# Editing an antibody against a Mucilaginibacter NTF2 family protein

The starting design is an antibody Fv lying across the strands and terminal loops of a nuclear transport factor 2 family protein from Mucilaginibacter.

Target: MAKDFKLPVSIDHLQKFADDTVSIDEFLSVFFGDDQNNANMRQGLASYFYDNGGSPEVREFDIVDAKFDTNDLTGSFKCIFTVYYFFTCSDIKNDKRENITWKFKIDDTNLTIAFVGEEPWVWDGD

Starting design: VH: QVQLVQSGAEVKKPGSSVKVSCKASGGTLSTYNVHWVRQAPGQGLEWMGIIDVVNGKTYYNQRFKGRVTITADESTSTAYMELSSLRSEDTAVYYCARDELLLEAVPVMLVWGQGTLVTVSS VL: DIVMTQTPLSLSVTPGQPASISCRSSQSLVDSYGNNKLHWYLQKPGQSPQLLIYEASNRASGVPDRFSGSGSGTDFTLKISRVEAEDVGVYYCMQRLEPPFTFGQGTKLEIK

Co-folded model of the target and the binder:
């Protein structure tokens, strides 16, 4: 199930990004440095693994391959992370690094960013 | 506003291939999904497949049995659909459609190309 | 594959009268968030399809309020409260729950 969520963004942060004071990488790093924003993303990432059982959890993630188009205020990035599973008898971790591609659109009038993760199905060639 | 402009009509012989282009004007494809949908004369709509332009991943309708290839070029905001081993049954209008990234996070085919007629005849 | 069945396949309506189109799916179209992944499109003569209703009941931007959608699960209805000449075309329901995405056969609306 693709996860989606919408989060507020400060006008000061948008202005620094709009006037090239910060890069797309720094913009996203600061944005997801906020505890609530980070928690929303970790929950979104974990939701891709609910069918595996074991109460999947994501504790941290890295952002790579960030891109942004100033014409329509859309962008994309990839999250790299590990999924931790907890089963009734033991806490089991998965050492495999997972990745999920995210797309986003900035609404600079209402000061929000909408995020949508990739479709959860098995793609051709996977 | 964004428009999807498709390549012109084509007439093909059975056994050949066709490649239809779909270019975004006044917008982008680079952060979107693109679908291809066809419509045989007098018939309904048939979904062919999708590409996630960000990561290049594709999912094809099994009905085309590996005859379809969907690609995209981010730098030119153009998607392509190639259909090989053409049969007379492949005569149709071929549409591209871009998923809209809605602020309520509902991807839906909102922006459609004008369609490309491909005629396959002996 | 999820089969989408539309009824009627053809509809002839006097201008100003209501119209109703039914769409039934071979399995539930409700996702894990409770949303119906059912959309309605209109293809006017000589044109590309255009979105009318998304997620069963939400009108797309610019769609007149005489169009409404309802239903849940496997049974869905598109209603036009007062048909106008510009409403002529073929109406399709479409599921976007799981690939391959599928359309109904279409319902051709004509003016009597």
């Amino acid at each position: 199930m693709a996860k989606d969520f919408k989060l507020p963004v400060s006008i000061d942060h948008l202005q620094k990004f709009a006037d090239d004071t910060v890069s797309i990488d720094e913009f996203l790093s600061v944005f997801f440095g906020d505890d609530q924003n980070n928690a929303n993303m970790r929950q979104g990432l974990a939701s891709y693994f609910y069918d595996n059982g074991g109460s999947p959890e994501v504790r941290e993630f890295d952002i790579v391959d960030a891109k942004f188009d100033t014409n329509d205020l859309t962008g994309s990035f990839k999250c790299i992370f590990t999924v931790y599973y907890f089963f009734t008898c033991s806490d089991i971790k998965n050492d495999k690094r997972e990745n999920i591609t995210w797309k986003f659109k900035i609404d600079d009038t209402n000061l929000t960013i909408a995020f949508v993760g990739e479709e959860p199905w098995v793609w051709d060639g996977d | 506003q964004v428009q999807l402009v498709q390549s012109g009509a084509e007439v093909k012989k059975p056994g050949s291939s066709v490649k239809v282009s779909c270019k975004a004007s006044g917008g982008t494809l680079s952060t979107y999904n693109v679908h291809w949908v066809r419509q045989a004369p007098g018939q309904g709509l048939e979904w062919m497949g999708i590409i996630d332009v960000v990561n290049g991943k594709t999912y094809y309708n099994q009905r085309f049995k590996g005859r379809v290839t969907i690609t995209a070029d981010e730098s030119t905001s153009t998607a392509y659909m190639e259909l090989s081993s053409l049969r007379s049954e492949d005569t149709a209008v071929y549409y591209c459609a871009r998923d809209e990234l809605l602020l309520e996070a509902v991807p839906v085919m909102l922006v459609w190309g004008q369609g490309t007629l491909v005629t396959v005849s002996s | 594959d999820i089969v989408m069945t539309q009824t009627p396949l053809s509809l002839s309506v006097t201008p100003g009268q209501p119209a109703s189109i039914s769409c039934r799916s071979s399995q539930s179209l409700v996702d894990s968030y409770g949303n119906n992944k059912l959309h309605w499109y209109l293809q006017k003569p000589g044109q590309s399809p255009q979105l009318l209703i998304y997620e069963a009941s939400n009108r797309a931007s610019g769609v007149p309020d005489r169009f409404s959608g309802s239903g849940s699960g496997t049974d869905f209805t598109l209603k036009i409260s007062r048909v106008e000449a510009e409403d002529v075309g073929v109406y399709y329901c479409m599921q976007r729950l799981e690939p391959p995405f599928t359309f109904g056969q279409g319902t051709k609306l004509e003016i009597k």

All structures and outcomes here are computed predictions, not measurements. Binder residues carry HC (heavy chain) or LC (light chain) and are numbered sequentially along each chain; unprefixed residues are the target's.

On the strands, HC D52 pairs with K103, while HC V54 and HC L101 supply nonpolar contacts. Along the acidic tail, HC K57 pairs with E118 and LC R96 with E119. HC Y59, LC P99 and LC F101 gather around W121.

Each trial edits the best design so far, called the reference.

## Trial 1: HC K57->V, LC S32->F

HC K57 pairs with E118 and rests on W123; LC S32 grazes M1. Put simply, these edits are predicted to make the binder stick far less tightly. No reliable pose emerges, though valine's inability to form a salt bridge may contribute.

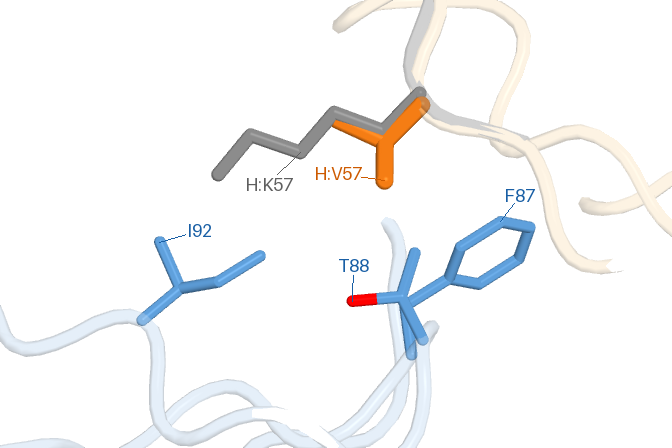
HC K57->V near F87, T88 and I92, with the old binder overlaid on the new pose (old side chain gray, new orange, target blue). Throughout, dashed lines are the polar contacts of just the one model drawn; the description keeps to bonds found in a majority of the models.

## Trial 2: LC D31->G, LC F101->L

LC D31 touches M1, and LC F101 touches W121. By the model's reckoning, this variant binds more strongly, and it becomes the reference. Glycine makes no steady contact, leucine keeps W121, and HC I50 gains W123. The smaller leucine may let the tryptophans settle better, but either edit could be responsible.

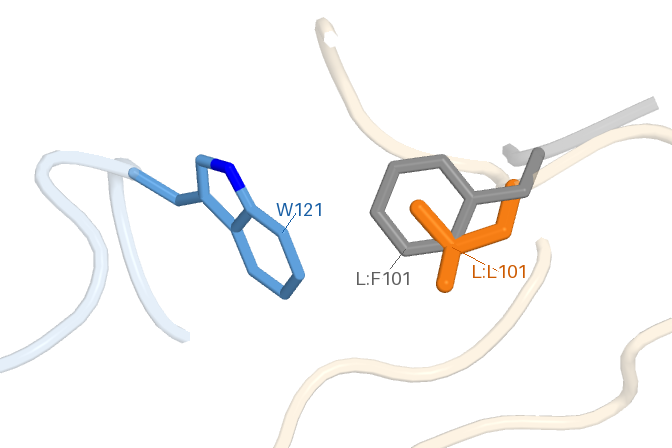
LC F101->L beside W121.

## Trial 3: HC Y59->V, LC Y33->F, LC P99->Y

HC Y59 spans W121, V122 and W123, LC Y33 grazes D4, and LC P99 touches W121. With these edits in place, predicted binding falls sharply. Phenylalanine rests on D4, but valine misses W123 and the new tyrosine meets E119 instead of W121. HC I50 also loses W121, so poorer tryptophan coverage is a likely cause.

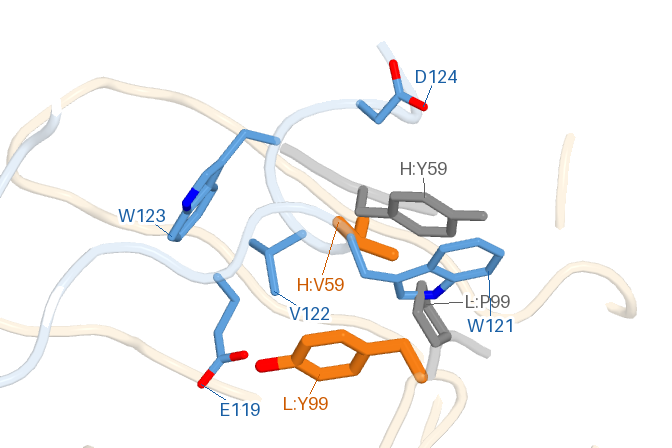
HC Y59->V and LC P99->Y with E119, W121 and W123.

## Trial 4: HC T31->I, HC Y32->K, HC K57->R, HC A105->G

HC T31 touches G75, HC Y32 meets D72 and T74, HC K57 holds E118 and W123, and HC A105 touches D4. Basically, these edits leave computed binding about as it was, and the reference stays. Isoleucine spreads along the strands, lysine pairs with D72, and arginine adds D126. However, glycine gives up D4, and HC E100 loses K105 and nears the like-charged D72. Gains and losses may cancel.

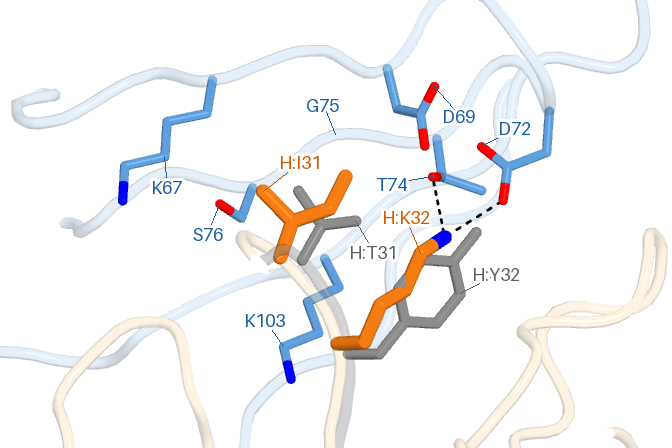
HC T31->I and HC Y32->K with K67, D72 and T74.

## Trial 5: HC S30->R, HC Y59->L, LC Y33->R, LC P99->D

HC S30 grazes K67 and S76, LC Y33 grazes D4, HC Y59 spans W121 to W123, and LC P99 touches W121. The predicted change in binding is a decrease. The arginines reach the F68 backbone and D4, but leucine drops V122 and HC E100 loses K105. Aspartate stays against W121, where its charge may be costly to bury.

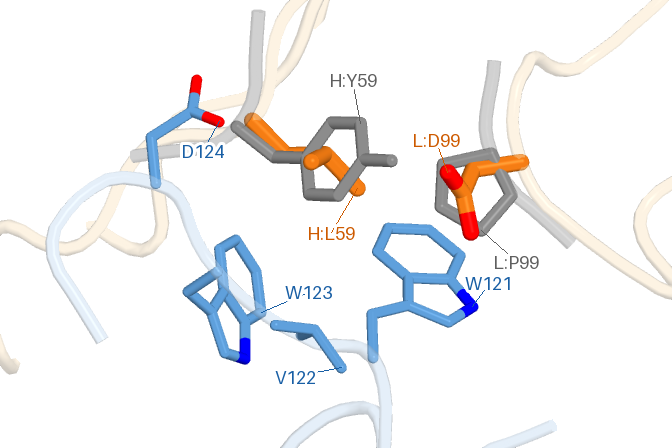
HC Y59->L and LC P99->D with W121 through D124.

## Trial 6: HC Y32->K, HC D52->R, HC Y59->R, LC R96->D

HC Y32 meets D72 and T74, HC Y59 covers both tryptophans, HC D52 pairs with K103, and LC R96 with E119. In the model, engagement with the target likely fades greatly. The binder cannot be placed reliably; reversing two paired charges plausibly turns attraction into repulsion.

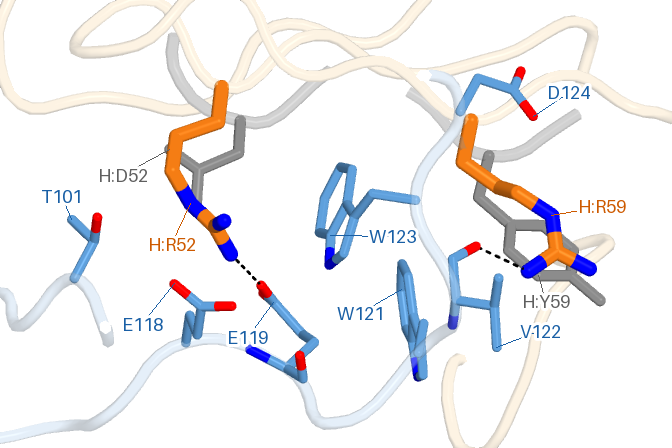
HC Y59->R and HC D52->R with T101, E118 and W123.

## Trial 7: HC T31->R, HC D52->N

HC T31 touches G75, and HC D52 pairs with K103. In short, the edited binder is expected to stick less tightly. Arginine gains salt bridges to D69 and D72, but neutral asparagine only brushes K103, and HC E100 loses K105. The new pairs apparently cannot replace those with the strand lysines.

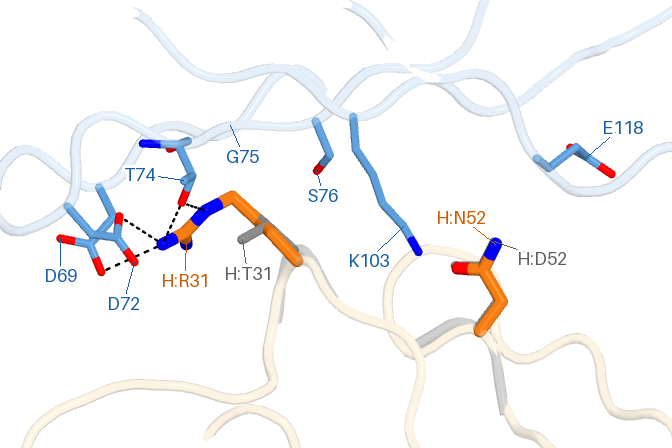
HC T31->R and HC D52->N with D69, D72 and K103.

## Trial 8: HC A105->H, LC P99->I, LC L101->F

HC A105 rests on D4; LC P99 and LC L101 both touch W121. The model rates this variant a far weaker binder than the reference. All three side chains grow, so crowding is possible, but there is no trustworthy pose to explain the result.

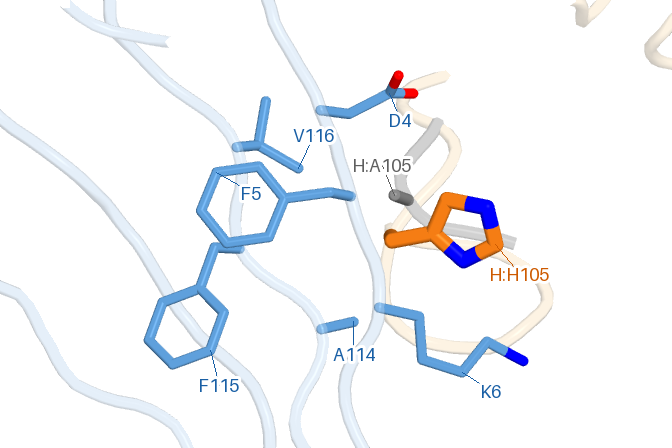
HC A105->H with D4, F5 and A114.

## Trial 9: HC I50->K, HC L101->Q, LC S32->F, LC P99->V

HC I50 touches both tryptophans, HC L101 lies on F104, K105 and V116, LC S32 grazes M1, and LC P99 touches W121. With these edits, modelled binding drops steeply. The pose shifts: lysine and valine turn to E119, glutamine trades V116 for the A114 backbone, and phenylalanine makes little contact. Polar groups probably suit these nonpolar patches poorly.

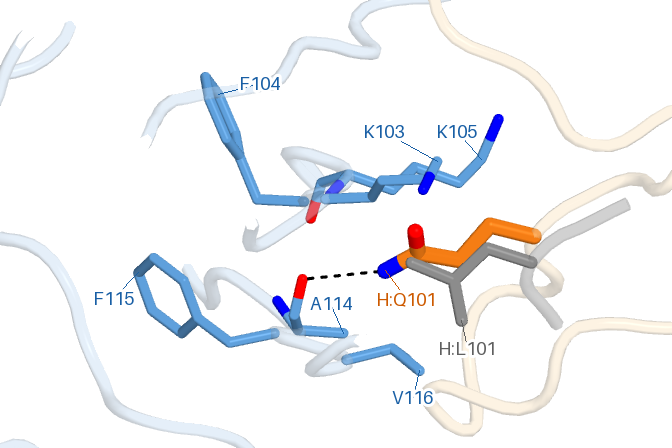
HC L101->Q with F104, A114 and V116.

## Trial 10: HC Y59->K, HC L103->F, HC P107->Y, LC R96->H

HC Y59 spans W121 to W123, HC L103 grazes K6 and D107, HC P107 touches V116, and LC R96 pairs with E119. What these edits do is boost predicted binding, and all carry forward.

Lysine keeps both tryptophans, hydrogen-bonds to the V122 backbone and pairs with D124. Its long carbon chain and charged tip seem suited to this aromatic, acidic tail. Phenylalanine settles on K105 and D107, tyrosine adds K103, and histidine hydrogen-bonds to E119, so no single edit can claim the gain.

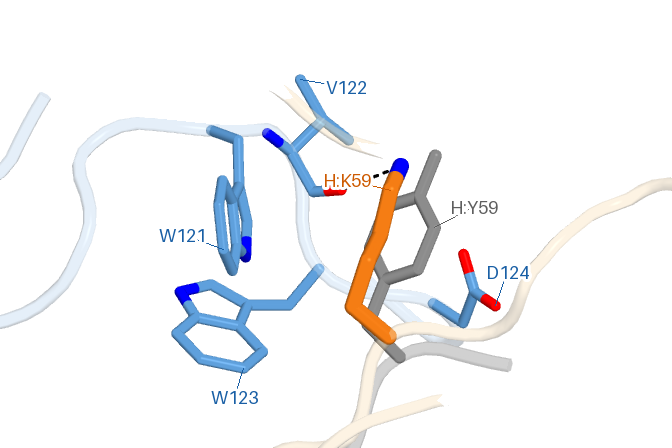
HC Y59->K with W121 through D124.

## Trial 11: HC K57->R, HC Y107->S, LC H96->R

HC K57 holds E118 and W123, HC Y107 touches K103 and V116, and LC H96 hydrogen-bonds to E119. The computed change in binding is an increase, giving a new reference. HC R57 bridges both E118 and D126, LC R96 restores the E119 salt bridge, and serine only skims V116. Better charge pairing probably helps, although HC R57 brings no net gain alongside the other edits of trial 4.

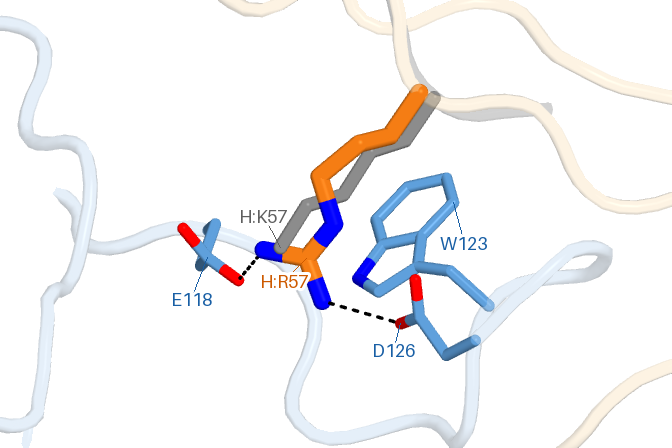
HC K57->R with E118, W123 and D126.

## Trial 12: HC T31->I, HC Y32->K, HC V54->L, HC K59->Y

HC T31 and HC Y32 hydrogen-bond to T74 and D72 respectively, HC V54 sits among S76, T101 and K103, and HC K59 grips W121 through D124. This variant's predicted engagement fades markedly. It docks differently, with isoleucine at I80, lysine at D65, leucine at R97 and E98, and tyrosine at W123 and D124. The first two edits are tolerated in trial 4, which casts suspicion on the other two.

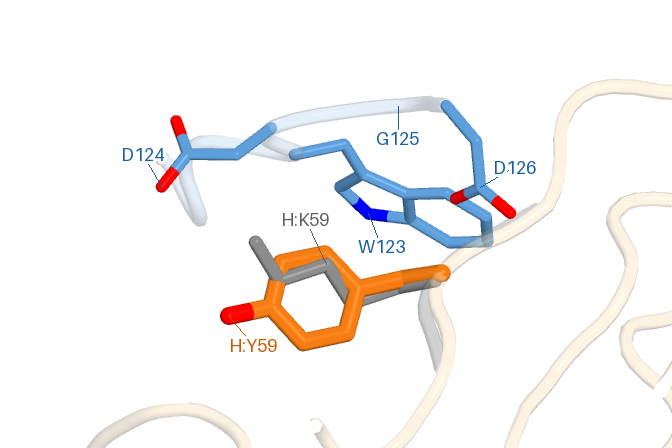
HC K59->Y near W123 and D124, with the old binder overlaid on the new pose.

## Trial 13: HC D52->R, HC F103->Y, LC Y33->H, LC L97->I

HC D52 pairs with K103, HC F103 lies on K105 and D107, LC Y33 now meets A2, K3 and S47, and LC L97 grazes W121. Put simply, the modelled binder sticks much less tightly. Arginine pairs with E118 instead, and the other three lose steady contact. These combined losses likely explain the drop.

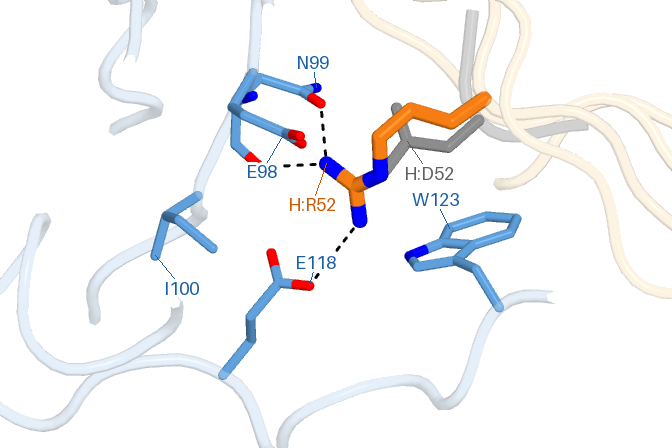
HC D52->R near E118 and W123, with the old binder overlaid on the new pose.

## Trial 14: HC N33->W, HC D52->W, HC L101->Y

HC N33 and HC D52 make polar contacts with K103, while HC L101 covers K103 to K105 and V116. By the model's estimate, this variant binds far more weakly. The new tryptophans touch a broad surface but cannot balance K103's charge. Tyrosine leaves K103 to K105, and HC K59 loses its D124 bridge. Added bulk seems to displace better-matched contacts.

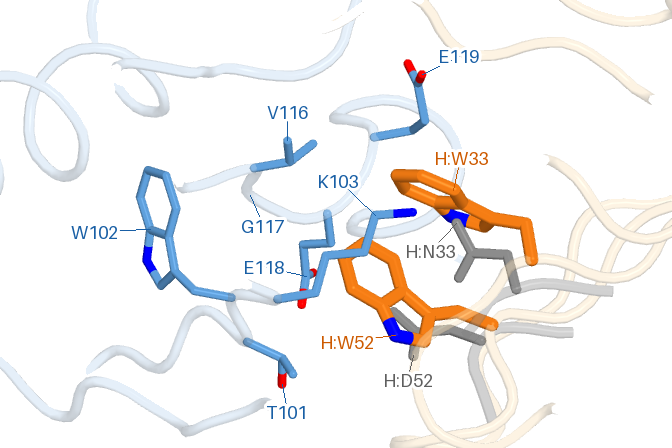
HC D52->W and HC N33->W with K103, V116 and E118.

## Trial 15: HC D52->Q, HC T58->L, LC Y33->S

HC D52 pairs with K103, HC T58 bonds backbone to backbone with D124, and LC Y33 meets A2, K3 and S47. With these edits in place, expected binding falls a long way. In a different pose, glutamine bonds to N99 and serine's backbone to E119, while leucine keeps the D124 bond. Losing the K103 pairing is again a plausible cause.

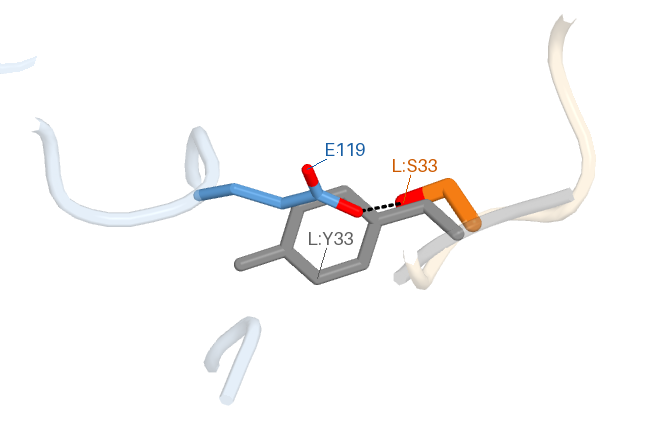
LC Y33->S near E119, with the old binder overlaid on the new pose.

## The final design and what the target wants

The best design comes from trial 11 and is predicted to bind far better than the start, with a confidently modelled interface. It carries HC K57->R, HC Y59->K, HC L103->F, HC P107->S, LC D31->G and LC F101->L.

Final design: VH: QVQLVQSGAEVKKPGSSVKVSCKASGGTLSTYNVHWVRQAPGQGLEWMGIIDVVNGRTKYNQRFKGRVTITADESTSTAYMELSSLRSEDTAVYYCARDELLFEAVSVMLVWGQGTLVTVSS VL: DIVMTQTPLSLSVTPGQPASISCRSSQSLVGSYGNNKLHWYLQKPGQSPQLLIYEASNRASGVPDRFSGSGSGTDFTLKISRVEAEDVGVYYCMQRLEPPLTFGQGTKLEIK

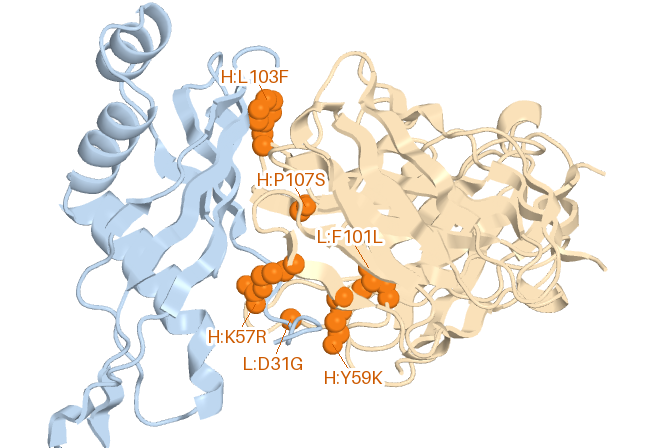
The final complex, with the target pale blue, the binder pale orange and side chains differing from the start as orange spheres.

Because edits always come in groups, preferences at single positions are inferences. On the strands, the predictions favor an acid at HC 52 facing K103: every variant replacing it fares worse. They also favor moderately sized nonpolar residues at HC 54 and HC 101.

Along the tail, they favor long cations, with HC R57, HC K59 and LC R96 meeting its acids. HC I50, LC P99 and LC L101 provide compact nonpolar surfaces for W121.

The predictions argue against reversing paired charges, putting polar groups on nonpolar patches and crowding K103 with large rings. New contacts at the edge seldom make up for disturbing these central ones.